User: How does this nanobody sit on its target, a bacterial VRR-NUC domain protein?

Target: MRHGPEIRERVIEAHLVMRVRAAGGVAYKFTSPARRSVPDRIVIFPRRIVFVEVKRPGGTLTLAQAREHERLRALGCDVRMIDSRVAIDRFIAEIKS

Starting nanobody: QVQLQESGGGLVQPGGSLRLSCAASGFTFSEVVMYWVRQAPEKGLEWVSTIFFDGKTTYYKDSVKGRFTVSRDNAKNTLYLQMNSLKPEDAAQYYCAKYDEDDYDGGIGADSRGQGTQVTVSS

Computed backbone of the complex, before any changes:
């Protein structure tokens, strides 16, 4: 049971989904049956696709996640980790620039 | 079982106001992000507004920002939408919905929303 204020990963993710939607994109849940360390969301805007891993504030990638992100970047994908509302604001501003 | 019941729709003149309500049950309302979405005839669902657990963090579609205010009363399990300065393009069936983090698009589908309430703006 929840007791007191705590910023969980799911709250940061909900903010991301809402900010992306408000900016005209979609943030679909991303899963791969064969690969457990894929980023949480695929964020799509016209002619732009970004994989996003969401963490609670102060959270870090597991070693497996870091390896998978590196693999995706080597294939030319844009892969980000976002752990705060401020990081979401920066991400949206960058997309809109 | 999730139950959402919208009310408060009606016929208004352009520039008029309406206040929509959504009564919720079957889930812990105070822990869930809530939406308003709308659908005009022959159009898809259109997101309108979002409100987070604390009742303070809100998001609006650009075309309604400054005219619509979303709010919630967690003690009464009720979501509200105050709609001011209504325009003909606001006419639609309005639905409340709950966020579902496991759904691909955040839970705006039919099983995450109520039956709706009709808003008609006379020309």
């Amino acid at each position: 049971m929840r007791h007191g204020p705590e910023i969980r990963e799911r709250v940061i993710e909900a903010h991301l989904v809402m900010r992306v939607r408000a900016a005209g994109g979609v943030a679909y849940k991303f899963t791969s049956p064969a690969r457990r360390s894929v980023p949480d969301r695929i964020v799509i805007f016209p002619r732009r696709i970004v994989f996003v891993e969401v963490k609670r504030p102060g959270g870090t990638l597991t070693l497996a996640q870091a390896r998978e992100h590196e693999r995706l970047r080597a294939l030319g994908c844009d892969v980000r980790m976002i752990d705060s509302r401020v990081a979401i604001d920066r991400f949206i501003a960058e997309i809109k620039s | 079982q999730v139950q959402l019941q919208e009310s408060g729709g009606g016929l208004v003149q352009p520039g008029g106001s309406l206040r929509l309500s959504c009564a919720a049950s079957g889930f812990t309302f105070s822990e869930v992000v809530m939406y308003w979405v709308r659908q005009a005839p022959e159009k898809g669902l259109e997101w309108v507004s979002t409100i987070f657990f604390d009742g303070k963090t809100t998001y609006y579609k650009d075309s309604v920002k400054g005219r619509f205010t979303v709010s919630r009363d967690n003690a009464k399990n009720t979501l509200y939408l105050q709609m001011n300065s209504l325009k003909p393009e606001d006419a639609a069936q309005y639905y409340c919905a709950k966020y579902d983090e496991d759904d691909y698009d955040g839970g705006i589908g039919a099983d995450s929303r109520g039956q709706g309430t009709q808003v008609t703006v006379s020309s």

Reply: All structures and outcomes here come from computational prediction, not laboratory measurement. Numbering runs sequentially along each chain, and residues are the nanobody's unless I assign them to the target.

Tyr35, Thr50, Phe52, Tyr59 and Tyr99 surround Met18 on a target helix. Tyr59 hydrogen-bonds to target His15, Tyr35 to target Arg21, and Glu101 forms a salt bridge with target Arg10.

User: What do V33A and Y104D do?

Reply: The variant ranks worse than the start, our baseline. Val33 only grazes target Ala14, and Tyr104 the area around target Tyr28. With both shortened, there is no reliable placement to show why.

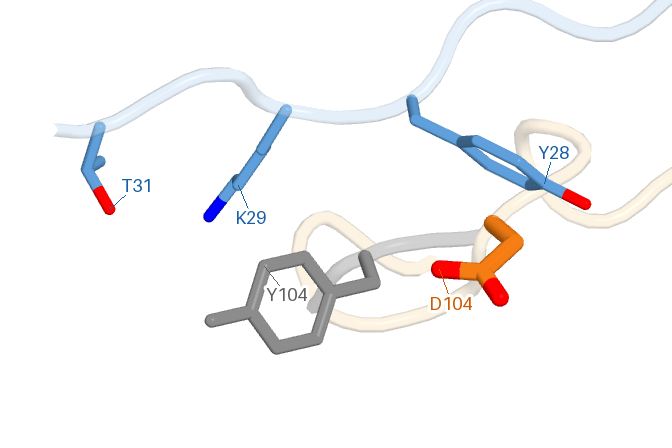
Y104D near target Tyr28 and Lys29, with the old side chain gray, the new orange and target residues blue. Only one of the repeated predictions is pictured each time, with dashes for its possible hydrogen bonds; the text counts only contacts that most of the models share.

User: And V33A with I108F?

Reply: It ranks far worse. Ile108 merely brushes target Arg21, and the variant's position is uncertain, so contacts leave the drop unexplained.

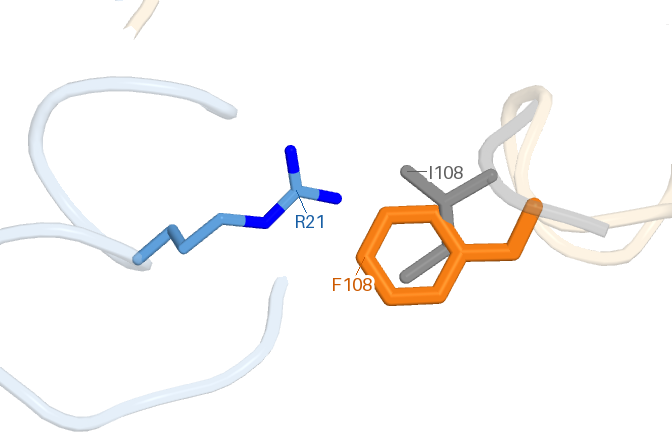
I108F beside target Arg21, overlaid on the baseline pose.

User: What about T50I, T57Y, G106L and I108Q?

Reply: The calculation strongly disfavors them and finds no convincing fit. Enlarging Thr50 might crowd target Met18, and replacing Gly106 might restrict the CDR3 loop.

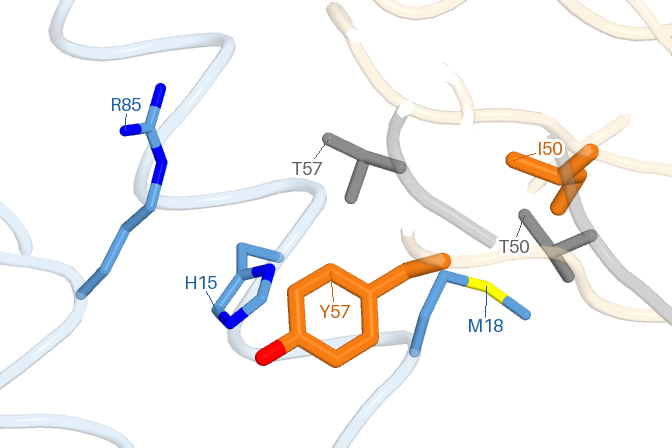
T57Y and T50I near target His15, Met18 and Arg85.

User: Y99I, Y104D, G107S and D111I?

Reply: This variant is expected to be a much weaker binder. It loses the Tyr99 ring lying against target Ala14 and Met18, a possible reason it lacks a dependable pose.

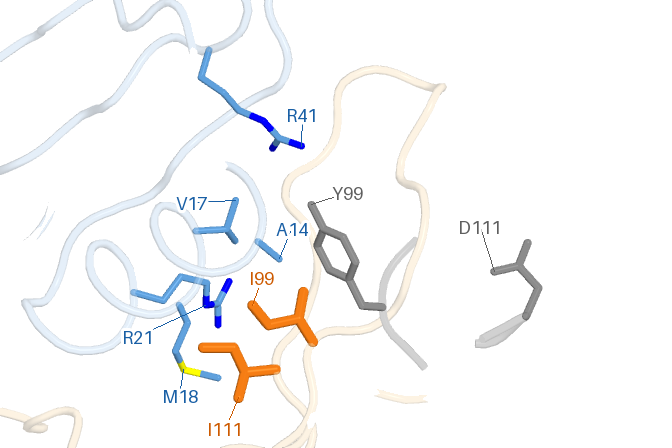
Y99I and D111I near target Ala14, Met18 and Arg21.

User: How do E31Y, Y35S, Y59K and D103L fare?

Reply: They are predicted to be very harmful, leaving the docking unresolved. Two tyrosines that cover target Met18 and supply hydrogen bonds disappear together, which probably contributes.

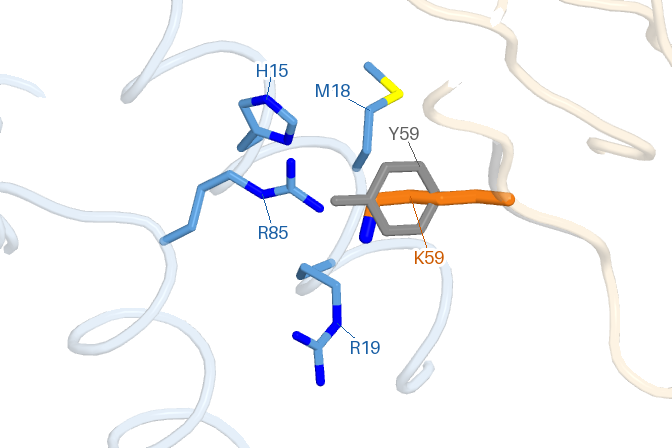
Y59K overlaid on the baseline pose, near target His15, Met18 and Arg19.

User: What happens with T57I and Y104D?

Reply: The pair is predicted to be harmless, ranking about level, so the baseline stays. Both positions make only faint contact before and after. The nanobody shifts, moving Trp47 from target Arg21 and Ala22 to target His15 and Arg19, while Thr50 leaves target Met18. Gains and losses may cancel.

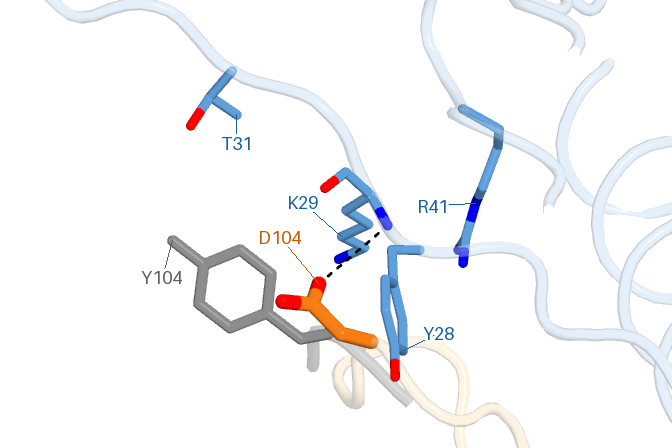
Y104D with target Tyr28, Lys29 and Arg41.

User: E31F, T50M, Y59W and Y99D?

Reply: That variant ranks far worse and cannot be placed reliably. Three neighbors of target Met18 change at once, and Asp99 would bring a charge to a greasy surface, which is usually costly.

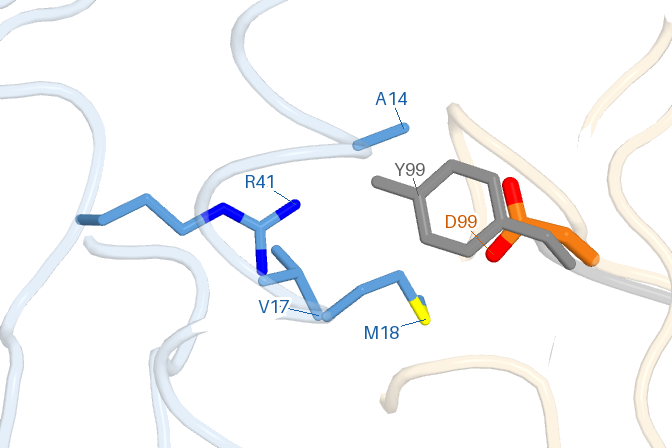
Y99D overlaid on the baseline pose, near target Ala14, Val17 and Met18.

User: What about D103E with Y104D?

Reply: It is predicted to bind much more weakly. The original residues skim target Lys29 and Arg41. Acids might seem suitable there, but no clear pose emerges to explain the result.

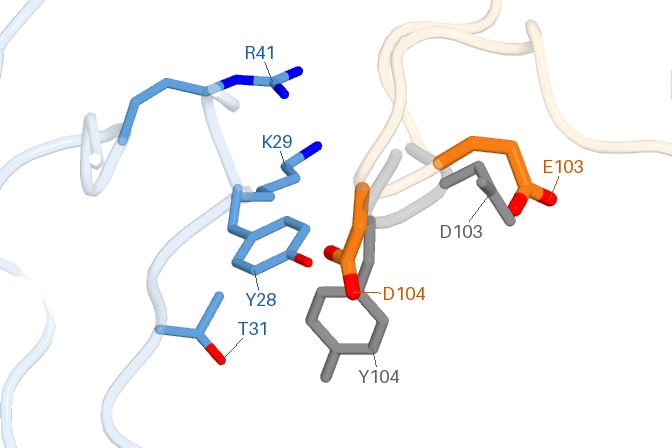
Y104D and D103E near target Lys29 and Arg41.

User: And Y59Q with I108W?

Reply: This ranks worse, with an uncertain fit. Glutamine can hydrogen-bond, but may not replace the Tyr59 ring resting on target Met18 and Arg19.

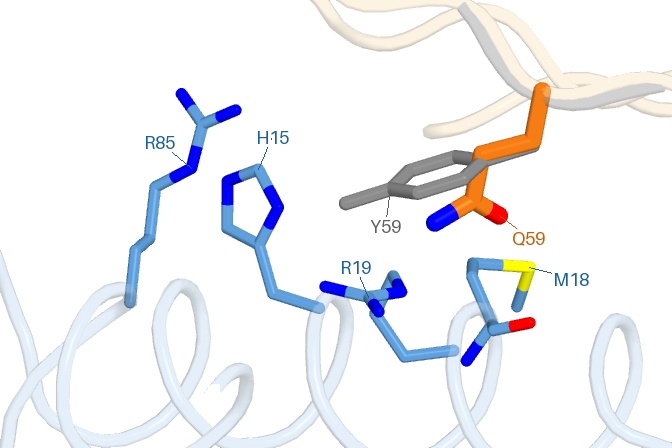
Y59Q overlaid on the baseline pose, beside target His15, Met18 and Arg19.

User: What do F52Y and Y99F do?

Reply: They are strongly disfavored by the calculation. Both original rings press against target Ala14 and Met18. Adding one hydroxyl and removing another leaves no trustworthy pose, suggesting at least one site is exacting.

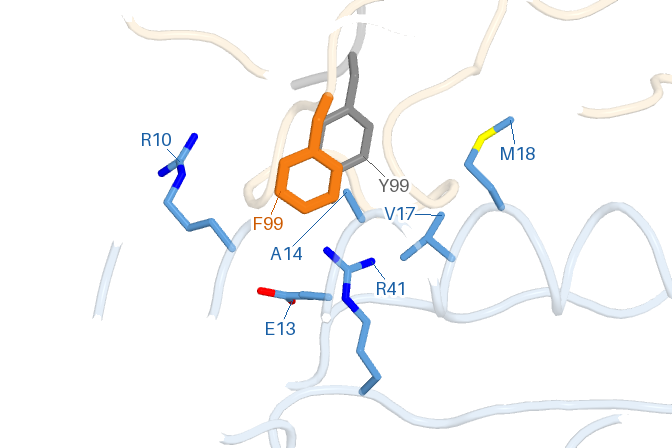
Y99F among target Glu13, Ala14 and Met18.

User: F53K, T57I, Y104D and I108F?

Reply: This variant ranks better and becomes the baseline. In a shifted pose, Ile57 nestles against target Pro5, Ile7 and Val11, a hydrophobic patch threonine did not engage. Asp104 replaces tyrosine's glancing contacts with a salt bridge to target Arg41.

Lys53 gives up phenylalanine's contact with target Val11, and Phe108 has no consistent partner. Yet T57I and Y104D alone were neutral, so F53K, I108F or both seem to help, perhaps by encouraging this pose.

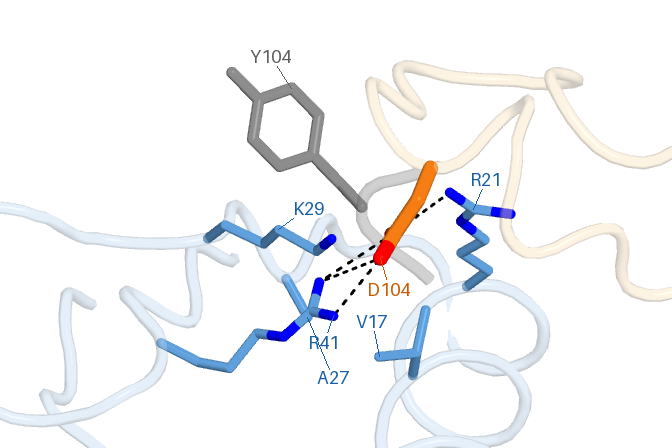
Y104D near target Arg21 and Arg41, with the old binder overlaid on the new pose.

User: From there, what about Y35W, F52T, Y99H and A110P?

Reply: They rank far worse, without a settled placement. Tyr35, Phe52 and Tyr99 all lie against the target helix, so resizing them together plausibly spoils the fit.

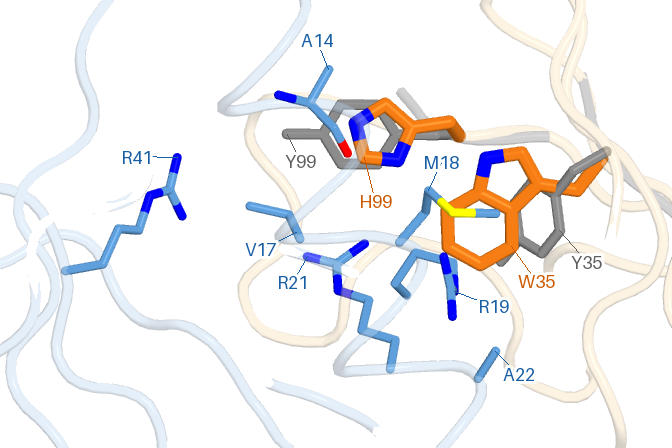
Y99H and Y35W overlaid on the baseline pose, near target Met18 and Arg21.

User: V33A, G106P, F108G and D111L?

Reply: Much weaker binding is predicted, and the pose is unclear. These positions make little direct contact, though moving glycine and adding proline could reshape CDR3.

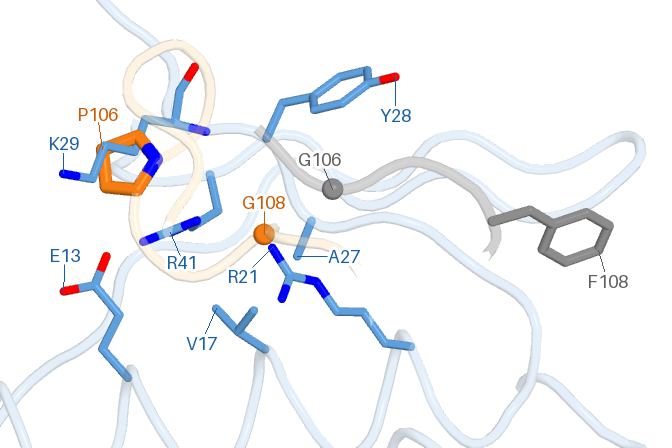
G106P and F108G overlaid on the baseline pose, near target Arg21 and Tyr28.

User: How about E31D with V33A?

Reply: This variant is predicted to bind more tightly and becomes the baseline. Position 31 stays free, but Ala33 meets target Met18, where valine had no lasting contact. Phe52 also reaches that methionine as Trp47 leaves it, and Thr50 gains a hydrogen bond to target His15. The smaller alanine may let the helix settle closer, though neither swap is tested alone.

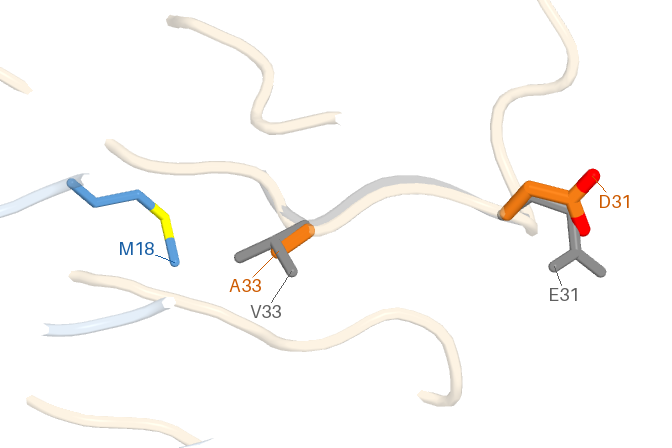
V33A and E31D with target Met18.

User: D31E, A33I, I57T and F108L?

Reply: The calculation strongly disfavors this set. The nanobody shifts, and Leu108 reaches target Met18, but the bulkier Ile33 loses it. Thr57 also lets go of target Ile7 and Val11, consistent with that patch preferring a hydrophobic partner.

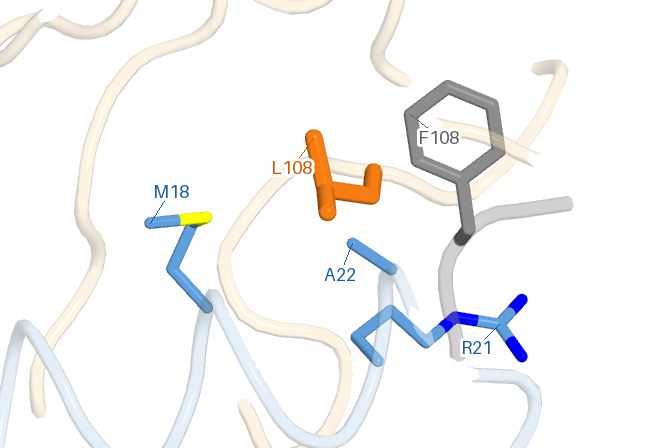
F108L near target Met18, Arg21 and Ala22.

User: What of T58N, K98V, Y99R and D111L?

Reply: They are predicted to be very harmful, with no credible docking. In the baseline, Asp111 forms a salt bridge with target Arg21. Leucine cannot, and Arg99 would put a like charge nearby in place of a well-packed ring.

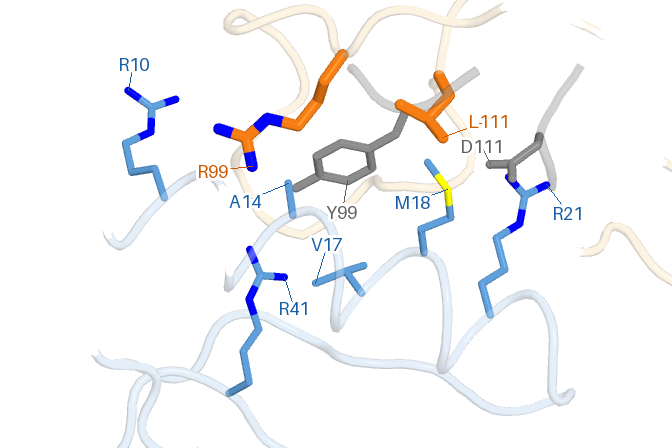
Y99R and D111L near target Val17, Met18 and Arg21.

User: And Y59L with F108D?

Reply: The variant ranks about the same, and the baseline stays. Leu59 keeps tyrosine's contact with target His15, while Asp108 loses phenylalanine's with target Arg21. Ala33 and Thr50 lose contacts too, so the tolerance is not readily explained.

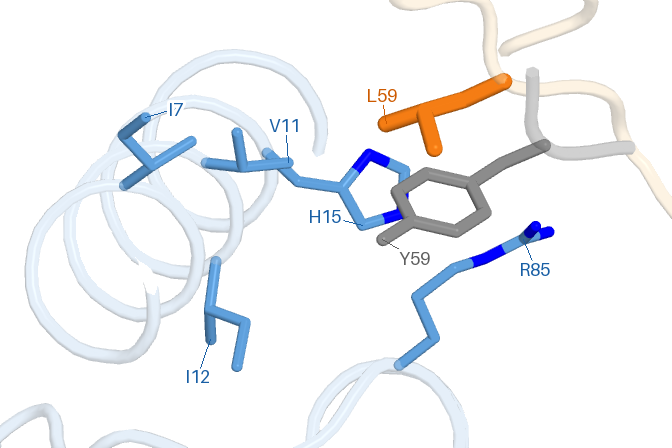
Y59L near target His15 and Arg85.

User: T50S and D111F?

Reply: This is expected to be a much weaker binder. In a shifted pose, Ser50 lacks threonine's hold on target His15 and Met18. Phe111 finds target Val17 and Met18 but forfeits the salt bridge, and the new packing apparently cannot compensate.

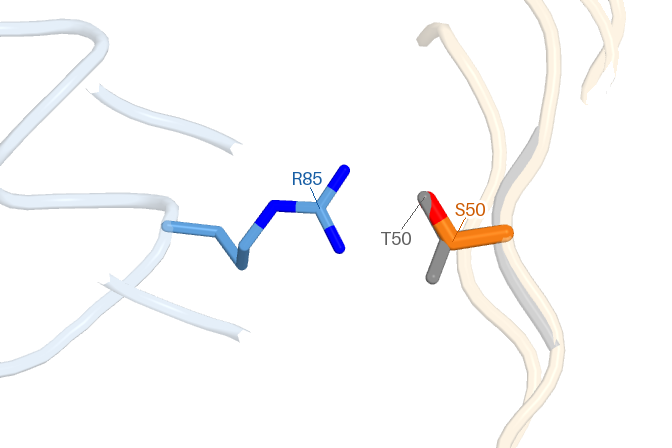
T50S near target Arg85, with the old binder overlaid on the new pose.

User: What about K56Y, Y99E, D104E and G107E?

Reply: They rank far worse, with no reliable orientation. Glutamate probably suits Tyr99's largely hydrophobic site poorly, and lengthening Asp104 may disturb its salt bridges to target Arg21 and Arg41.

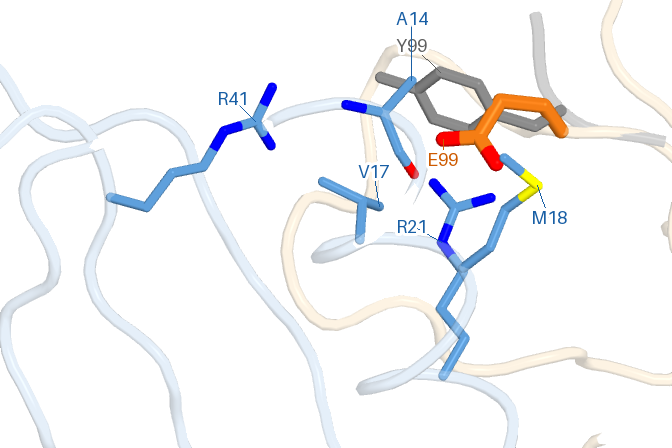
Y99E overlaid on the baseline pose, near target Val17, Met18 and Arg21.

User: Which design comes out best overall?

Reply: The one carrying E31D, V33A, F53K, T57I, Y104D and I108F. It ranks far better than the start, and its predicted interface is moderately confident.

Final nanobody: QVQLQESGGGLVQPGGSLRLSCAASGFTFSDVAMYWVRQAPEKGLEWVSTIFKDGKITYYKDSVKGRFTVSRDNAKNTLYLQMNSLKPEDAAQYYCAKYDEDDDDGGFGADSRGQGTQVTVSS

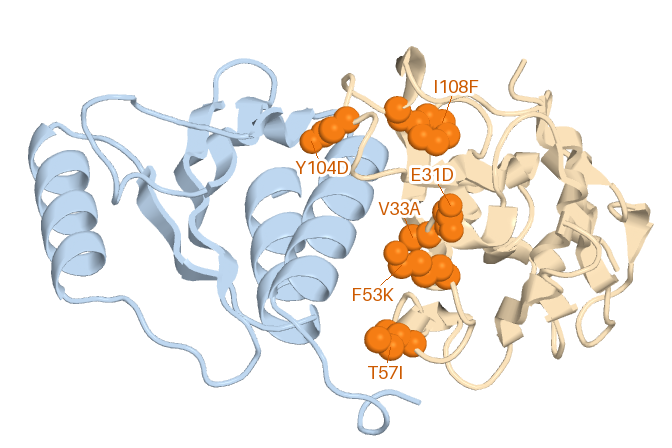
The final complex, with the target pale blue, the binder pale orange and changed side chains as orange spheres.

User: So what does this target want from a binder?

Reply: The predictions favor a snug, largely aromatic surface around target Ala14, His15 and Met18, built from Tyr35, Trp47, Phe52 and Tyr99. Beside these sit a small residue at 33, a hydrogen-bonding threonine at 50, and a hydrophobic side chain at 57 for target Ile7 and Val11.

Around that core, they favor acids facing arginines: Asp104 and Asp111 for target Arg21, Asp104 also for target Arg41, Glu101 for target Arg10, and Asp62 for target Arg85. Positions 59 and 108 allow some variation.

They disfavor combinations that replace Tyr35, Thr50, Phe52, Tyr99 or Asp111, or the glycines at 106 and 107, although no swap is tested singly. Context matters as well: Ala33 and Asp104 both appear in poorly ranked variants, and are favored only alongside compatible swaps.